# Fitting a minibinder to a hookworm saposin B-type protein

How can a small protein cover an oily patch while accommodating the charges around it? This site on the saposin B-type domain-containing protein from Ancylostoma sets leucine and phenylalanine among acidic and basic side chains. Burying the oily groups is favorable, but charged groups pay a price for leaving water unless they find partners.

Target sequence: MQCTAKRMKVVYLIATFCLVYLANATRDCRLECFQAAQSYRNGKHDKVGNIEEYVMKDCEGFAKDLRYQCSKAVPLILTNADIKKTIEAWDTDSASSKDTEKRVKRFCKKACRKASQSK

Starting binder, 69 residues in three helices with connecting loops: MKLSRPELRAILLERADELMERRRRETGSSRSWSYEMREMIADRALDLADAAANGDPDAADVVSALLNQ

All structures and effects on binding described here are computed, not measured. Each candidate is made from, and compared with, the parent sequence, meaning the best design so far. Mutations always refer to the binder.

## Candidate 1: Met20 to Phe, Arg44 to Ala

Met20 in helix 1 only grazes target Phe62. Arg44 in helix 2 forms salt bridges with target Asp28 and Glu32, lies against Leu31 and Tyr68, and hydrogen-bonds to the Arg67 backbone. What follows from enlarging one and shortening the other?

Prediction: Affinity is much lower, and the parent stays. No reliable bound arrangement emerges. Losing the arginine's network is a plausible cause, though Phe20 may contribute.

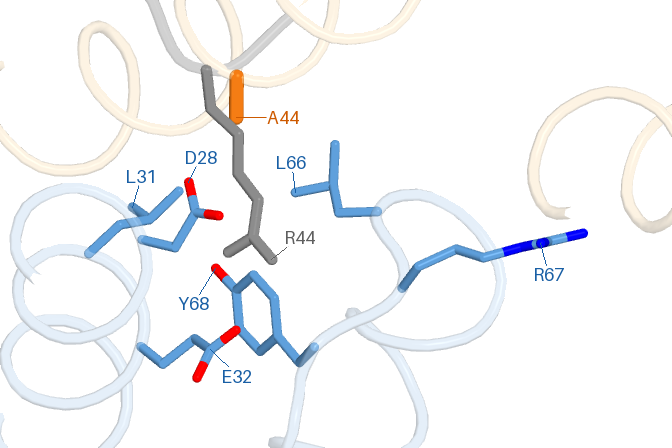
Arg44 to Ala, overlaid on the parent's pose near target Asp28, Glu32 and Tyr68, with the old side chain gray, the new orange and target residues blue. Dashes in these pictures mark polar contacts in a single prediction; the discussion ignores those that don't recur across predictions.

## Candidate 2: Ile41 to Leu, Asp47 to Asn, Asp58 to Glu

In helix 2, Ile41 touches target Leu31 and Leu66, while Asp47 pairs with target Arg27. Binder Asp58, in helix 3, pairs with target Arg67. Do three conservative mutations matter?

Prediction: Affinity is lower, so none is kept. Leu41 reaches the same leucines, but Asn47 and Glu58 scarcely meet their arginines. The two missing salt bridges may explain the decline.

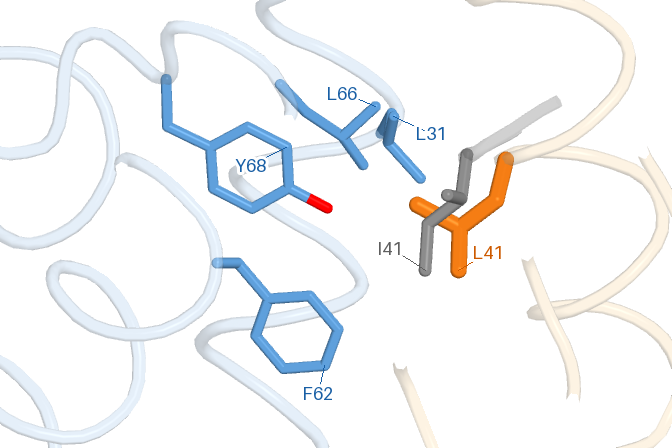
Ile41 to Leu, beside target Leu31 and Leu66.

## Candidate 3: Arg31 to Ala, Met37 to Gln

Arg31, in the loop after helix 1, touches target His45 and pairs with Asp91. Met37 in helix 2 sits among target Leu31, Phe34, Gln35 and Phe62. How do a methyl group and an amide compare?

Prediction: The pair gives lower affinity and is dropped. The binder shifts, and Ala31 touches target Asn42 with no salt bridge. Gln37 hydrogen-bonds to target Gln35 but leaves Leu31 and Phe62. Either the lost charge or the added polarity could be responsible.

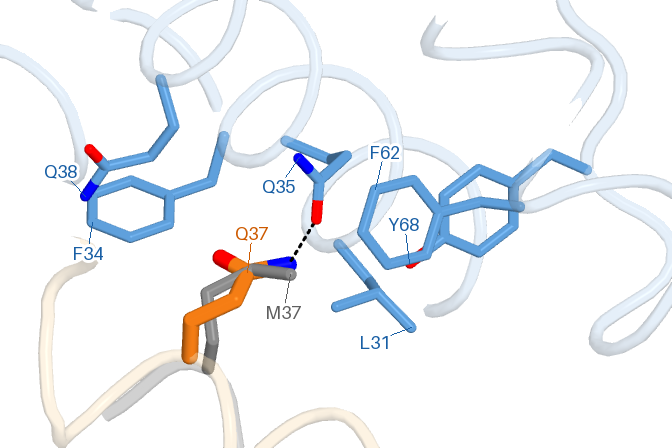
Met37 to Gln, among target Leu31, Phe34, Gln35 and Phe62.

## Candidate 4: Met37 to Leu, Asp47 to Ile

Met37 again starts in its largely oily patch, and Asp47 in its salt bridge with target Arg27. What if both become branched hydrocarbons?

Prediction: Affinity is higher, making this the parent sequence. Leu37 contacts target Phe34 and Gln35, Ile47 rests against Arg27, and binder Glu36 gains contact with target Phe34. Leucine may suit the patch by staying nonpolar while being less flexible than methionine, but neither mutation is tested alone.

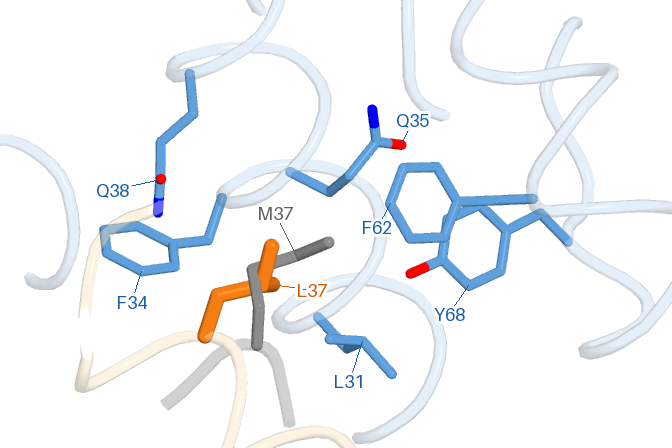
Met37 to Leu, near target Phe34 and Gln35.

## Candidate 5: Glu36 to His, Val62 to Asp

Glu36 in helix 2 pairs with target Lys105 and touches Phe34 and Glu101. Val62 in helix 3 lies against target Leu66 and Arg67. What happens when one acid is removed and another introduced?

Prediction: Much lower affinity leaves the parent in place. The binder cannot be placed with confidence. A carboxylate beside target Leu66 is probably costly, as may be giving up the Lys105 pairing.

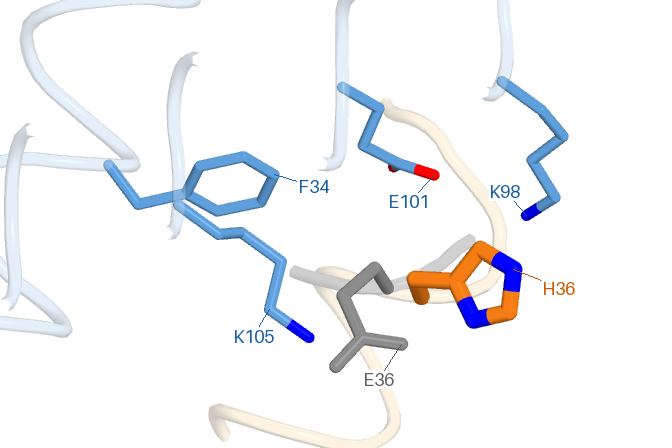
Glu36 to His, overlaid on the parent's pose near target Phe34, Glu101 and Lys105.

## Candidate 6: Asp56 to Glu, Asp58 to Asn

Loop residue Asp56 has no lasting target contact, whereas binder Asp58 pairs with target Arg67. What comes of lengthening one acid and neutralizing the other?

Prediction: Affinity is much lower, and both mutations are discarded. Asn58 touches Arg67 without a salt bridge, and Ile47 loses target Arg27. Since asparagine resembles aspartate in shape, the missing charge is a likely factor.

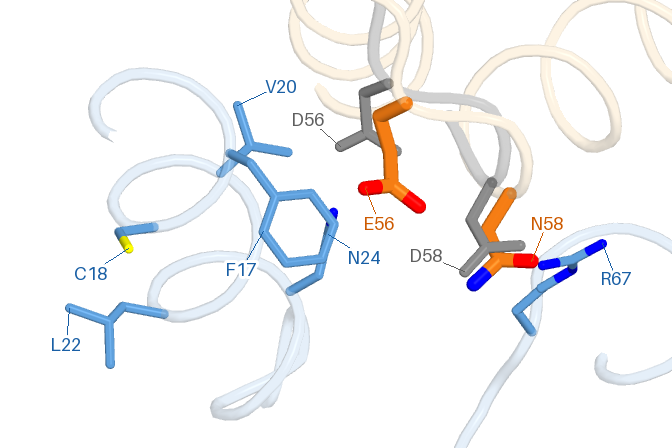
Asp58 to Asn and Asp56 to Glu, with target residues including Asn24 and Arg67.

## Candidate 7: Arg23 to His, Asp61 to Gln

Arg23 in helix 1 pairs with target Asp58 and touches Gly61 and Phe62. Asp61 in helix 3 pairs with target Arg67. How much do these charges count?

Prediction: Affinity is about the same, and the parent is retained. His23 preserves the Gly61 and Phe62 contacts, while Gln61 hydrogen-bonds to Arg67. These interactions may compensate for the lost salt bridges.

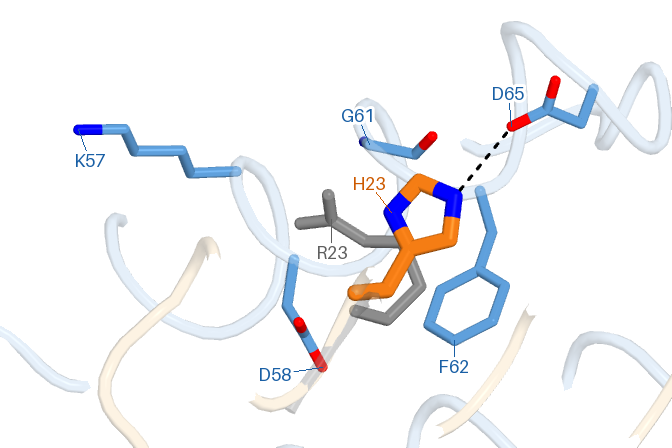
Arg23 to His, facing target Asp58, Gly61 and Phe62.

## Candidate 8: Ile11 to Val, Glu36 to Thr

Ile11 in helix 1 makes no regular target contact. Glu36 pairs with target Lys105 but also meets Phe34 and the acidic Glu101. What do smaller side chains do here?

Prediction: This candidate has higher affinity and becomes the parent. Thr36 keeps all three neighbors and hydrogen-bonds to Glu101. Replacing repulsion between acids with a hydrogen bond may outweigh the lost salt bridge, although Val11 could act indirectly.

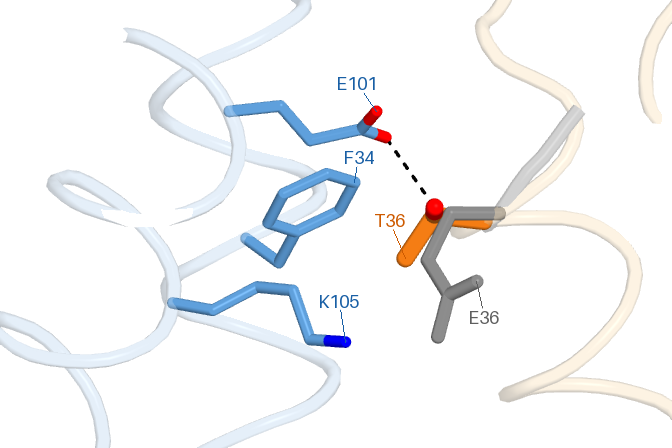
Glu36 to Thr, beside target Phe34, Glu101 and Lys105.

## Candidate 9: Ile41 to Gly, Arg44 to Phe

Ile41 touches target Leu31 and Leu66. Arg44 now contacts target Arg27, pairs with Asp28 and hydrogen-bonds to the Leu66 and Arg67 backbone. How does helix 2 respond to glycine and an aromatic ring?

Prediction: Affinity is far lower, with no dependable binding geometry, so the parent stands. Glycine removes an oily side chain and tends to destabilize helices, while phenylalanine cannot reproduce arginine's polar bonds. Either could be decisive.

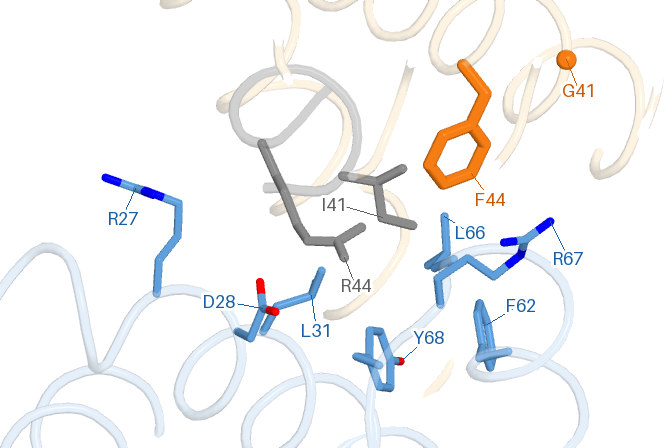
Arg44 to Phe and Ile41 to Gly, overlaid on the parent's pose near target Asp28, Leu31 and Leu66.

## Candidate 10: Ser30 to Leu, Ser34 to Lys

Both loop serines make hydrogen bonds, Ser30 to target His45 and Asp46, and Ser34 to Glu101 and, through backbone, Gln38. What is the effect of longer side chains?

Prediction: Far lower affinity rules this pair out. Leu30 hardly reaches Asp46. Lys34 gains bonds to target Asp91 and Ser97 but approaches the positive Arg41. Lost hydrogen bonds and new repulsion probably outweigh the gains.

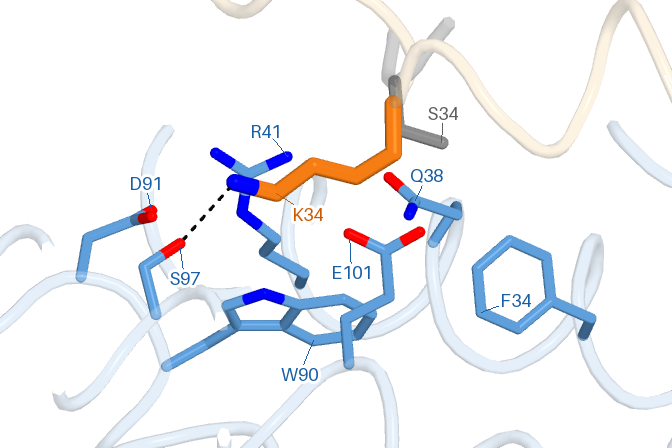
Ser34 to Lys, among target Gln38, Arg41, Asp91 and Ser97.

## Candidate 11: Ser29 to Met, Trp33 to Thr, Ser34 to Trp

In the same loop, Ser29 hydrogen-bonds to target Asn42, Trp33 touches target Gln38, Asp58 and Phe62, and Ser34 bonds to Gln38 and Glu101. What if the tryptophan moves along by one position and a methionine is added?

Prediction: Affinity is much lower, and the parent continues. Without a trustworthy complex, contacts cannot explain the result, though crowding at position 34 is one possibility.

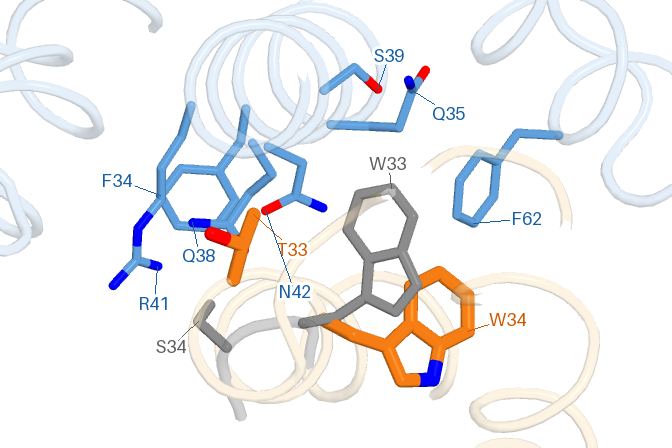
Trp33 to Thr and Ser34 to Trp, overlaid on the parent's pose near target Phe34, Gln38 and Phe62.

## Candidate 12: Leu8 to Arg, Arg31 to Ala

Leu8 in helix 1 has no persistent target partner. Arg31 pairs with target Asp91 and touches Asn42, but lies near the like-charged Arg41. What does relocating a positive charge do?

Prediction: The candidate is set aside with much lower affinity. The binder shifts, and Ala31 touches target Asn42 and His45 but not Asp91. Both Ala31 candidates suggest that this salt bridge positions the loop, though Arg8 might also disturb the fold.

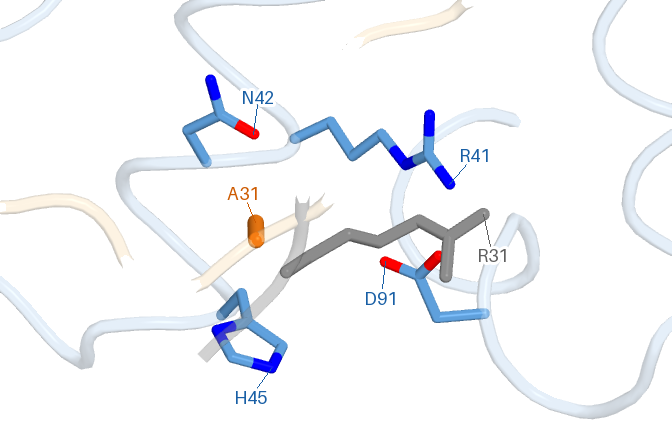
Arg31 to Ala, near target Arg41, Asn42, His45 and Asp91.

## Candidate 13: Leu19 to Lys, Ser29 to Met

Leu19 in helix 1 rests against target Phe62, Asp65 and Leu66, while Ser29 hydrogen-bonds to Asn42. How does making the first charged and the second oily play out?

Prediction: Affinity is lower, so neither carries forward. Lys19 pairs with Asp65 and keeps its oily neighbors, and Met29 touches Asn42 without a hydrogen bond. The binder moves, separating Ile41 from target Leu66. The new salt bridge may not repay placing a charge in oily surroundings.

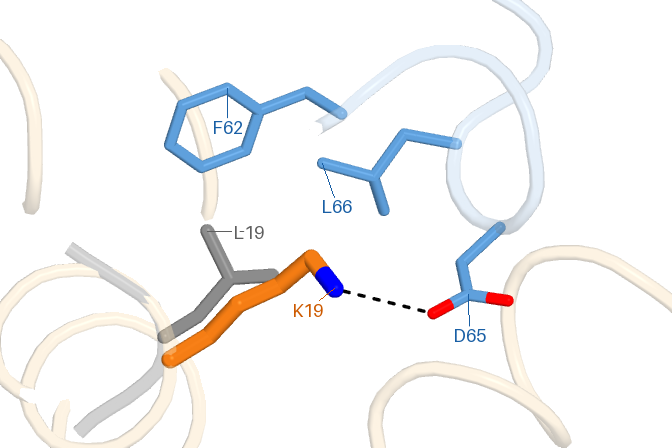
Leu19 to Lys, against target Phe62, Asp65 and Leu66.

## Candidate 14: Glu18 to Arg, Met20 to Gln, Thr27 to Ser

Along helix 1, Glu18 has no stable target contact, Met20 brushes target Phe62, and Thr27 touches target Tyr54 and hydrogen-bonds to its Asp58. What results from changing all three?

Prediction: Higher affinity makes this the parent sequence. The new side chains make little or no target contact. Elsewhere, Trp33 gains a hydrogen bond to target Asp58, and binder Asp58 and Asp61 regain salt bridges with target Arg67. Local contacts do not explain the benefit, which may be indirect.

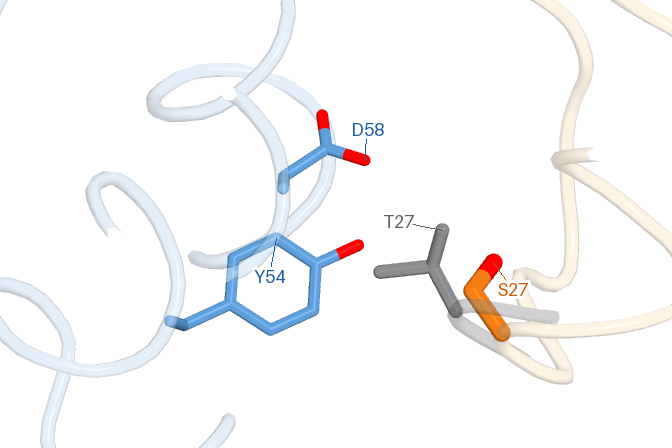
Thr27 to Ser, beside target Tyr54 and Asp58.

## Candidate 15: Ser32 to Pro, Trp33 to Pro, Thr36 to Ile

Ser32 skims target Asn42, and Trp33 contacts target Gln38, Asp58 and Phe62. Thr36 hydrogen-bonds to target Glu101 beside Phe34 and Lys105. How do two loop prolines and an oilier position 36 fare?

Prediction: Affinity is lower, and the parent remains. Neither proline holds a target contact. Ile36 touches Phe34 and Glu101 but lacks the hydrogen bond. That loss or an overly constrained loop could be responsible.

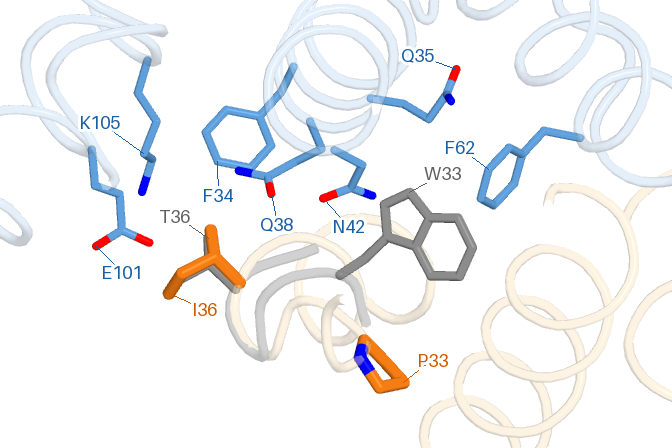
Thr36 to Ile and Trp33 to Pro, with target Phe34, Gln38, Phe62 and Glu101.

## Candidate 16: Arg31 to Lys, Ala65 to Lys

Arg31 pairs with target Asp91 and touches Asn42 and His45. Ala65 in helix 3 meets target Asp65. What does lysine bring to each position?

Prediction: Affinity is essentially unchanged, and the mutations are not adopted. Lys31 reproduces the arginine's contacts, while Lys65 hydrogen-bonds to the backbone of target Lys64. Either positive side chain seems to serve at position 31.

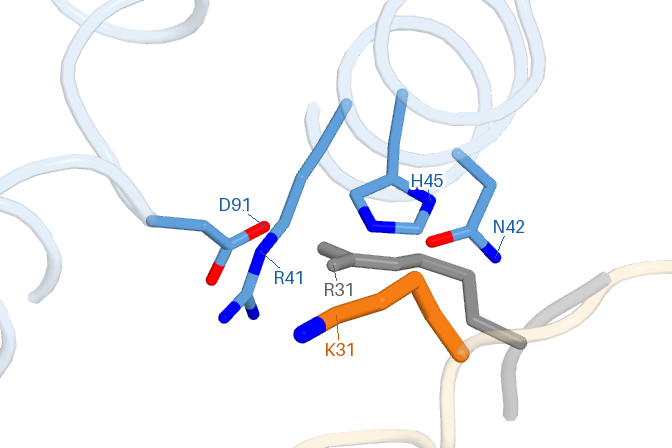
Arg31 to Lys, near target Arg41, Asn42, His45 and Asp91.

## Candidate 17: Trp33 to Pro, Arg38 to Ala

Trp33 lies against target Gln38 and Phe62 and hydrogen-bonds to target Asp58. Arg38 in helix 2 has no consistent target contact. How does Pro33 behave in this company?

Prediction: Affinity is higher, and both mutations are kept. Neither new residue steadily engages the target, but binder Gln20, Ser27 and Arg31 gain contacts with target Phe62, Tyr54 and Arg41, respectively. Proline may stiffen the loop, or alanine may favor the helix. The result suggests that candidate 15 suffers from Pro32, Ile36 or their combination with Pro33.

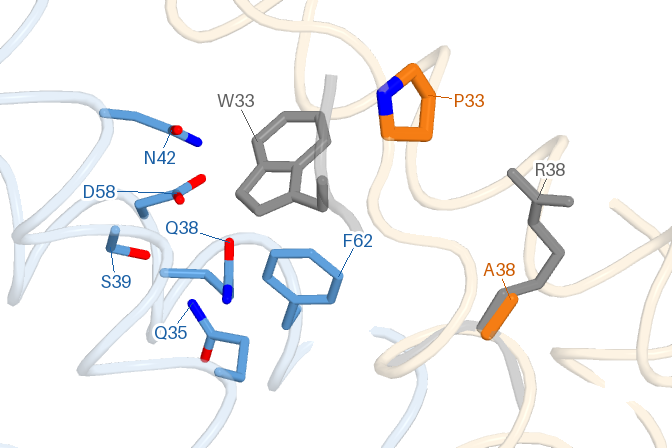
Trp33 to Pro and Arg38 to Ala, with target Gln38, Asp58 and Phe62.

## What this target wants from a binder

Candidate 17 is the best design, with much higher predicted affinity than the start and a confidently modelled interface. It carries Val11, Arg18, Gln20, Ser27, Pro33, Thr36, Leu37, Ala38 and Ile47.

Final sequence: MKLSRPELRAVLLERADRLQERRRRESGSSRSPSYTLAEMIADRALILADAAANGDPDAADVVSALLNQ

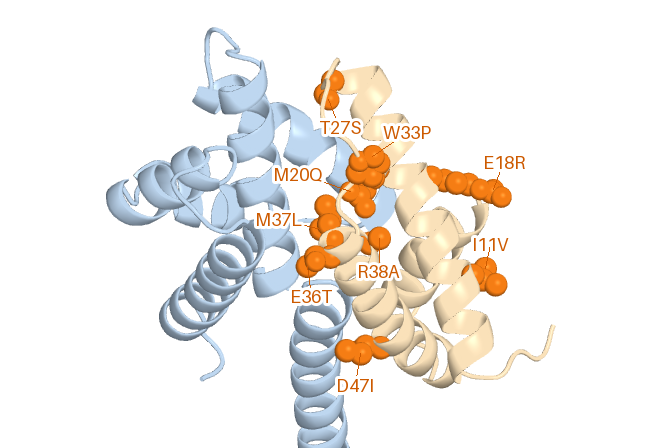
The final complex, with the target pale blue, the binder pale orange and side chains that differ from the start as orange spheres.

The predictions favor a nonpolar center, with binder Leu19, Leu37, Met40, Ile41 and Val62 covering target Leu31, Phe34, Phe62 and Leu66. Around it, they favor Arg44 near target Asp28, arginine or lysine at position 31 for target Asp91, and aspartate at position 58 for target Arg67. Small hydroxyl side chains appear to suit position 30, facing target His45 and Asp46, and position 36, facing target Glu101.

Because mutations come in groups, each preference is an inference. The predictions argue against charges at binder positions 19 and 62, glycine at 41, bulk at 30 and 34, and removing the charges at 31, 44 or 58. They leave more freedom at positions 23, 33, 47 and 61, where a salt bridge or a large aromatic contact can be given up in a suitable combination without lowering predicted affinity.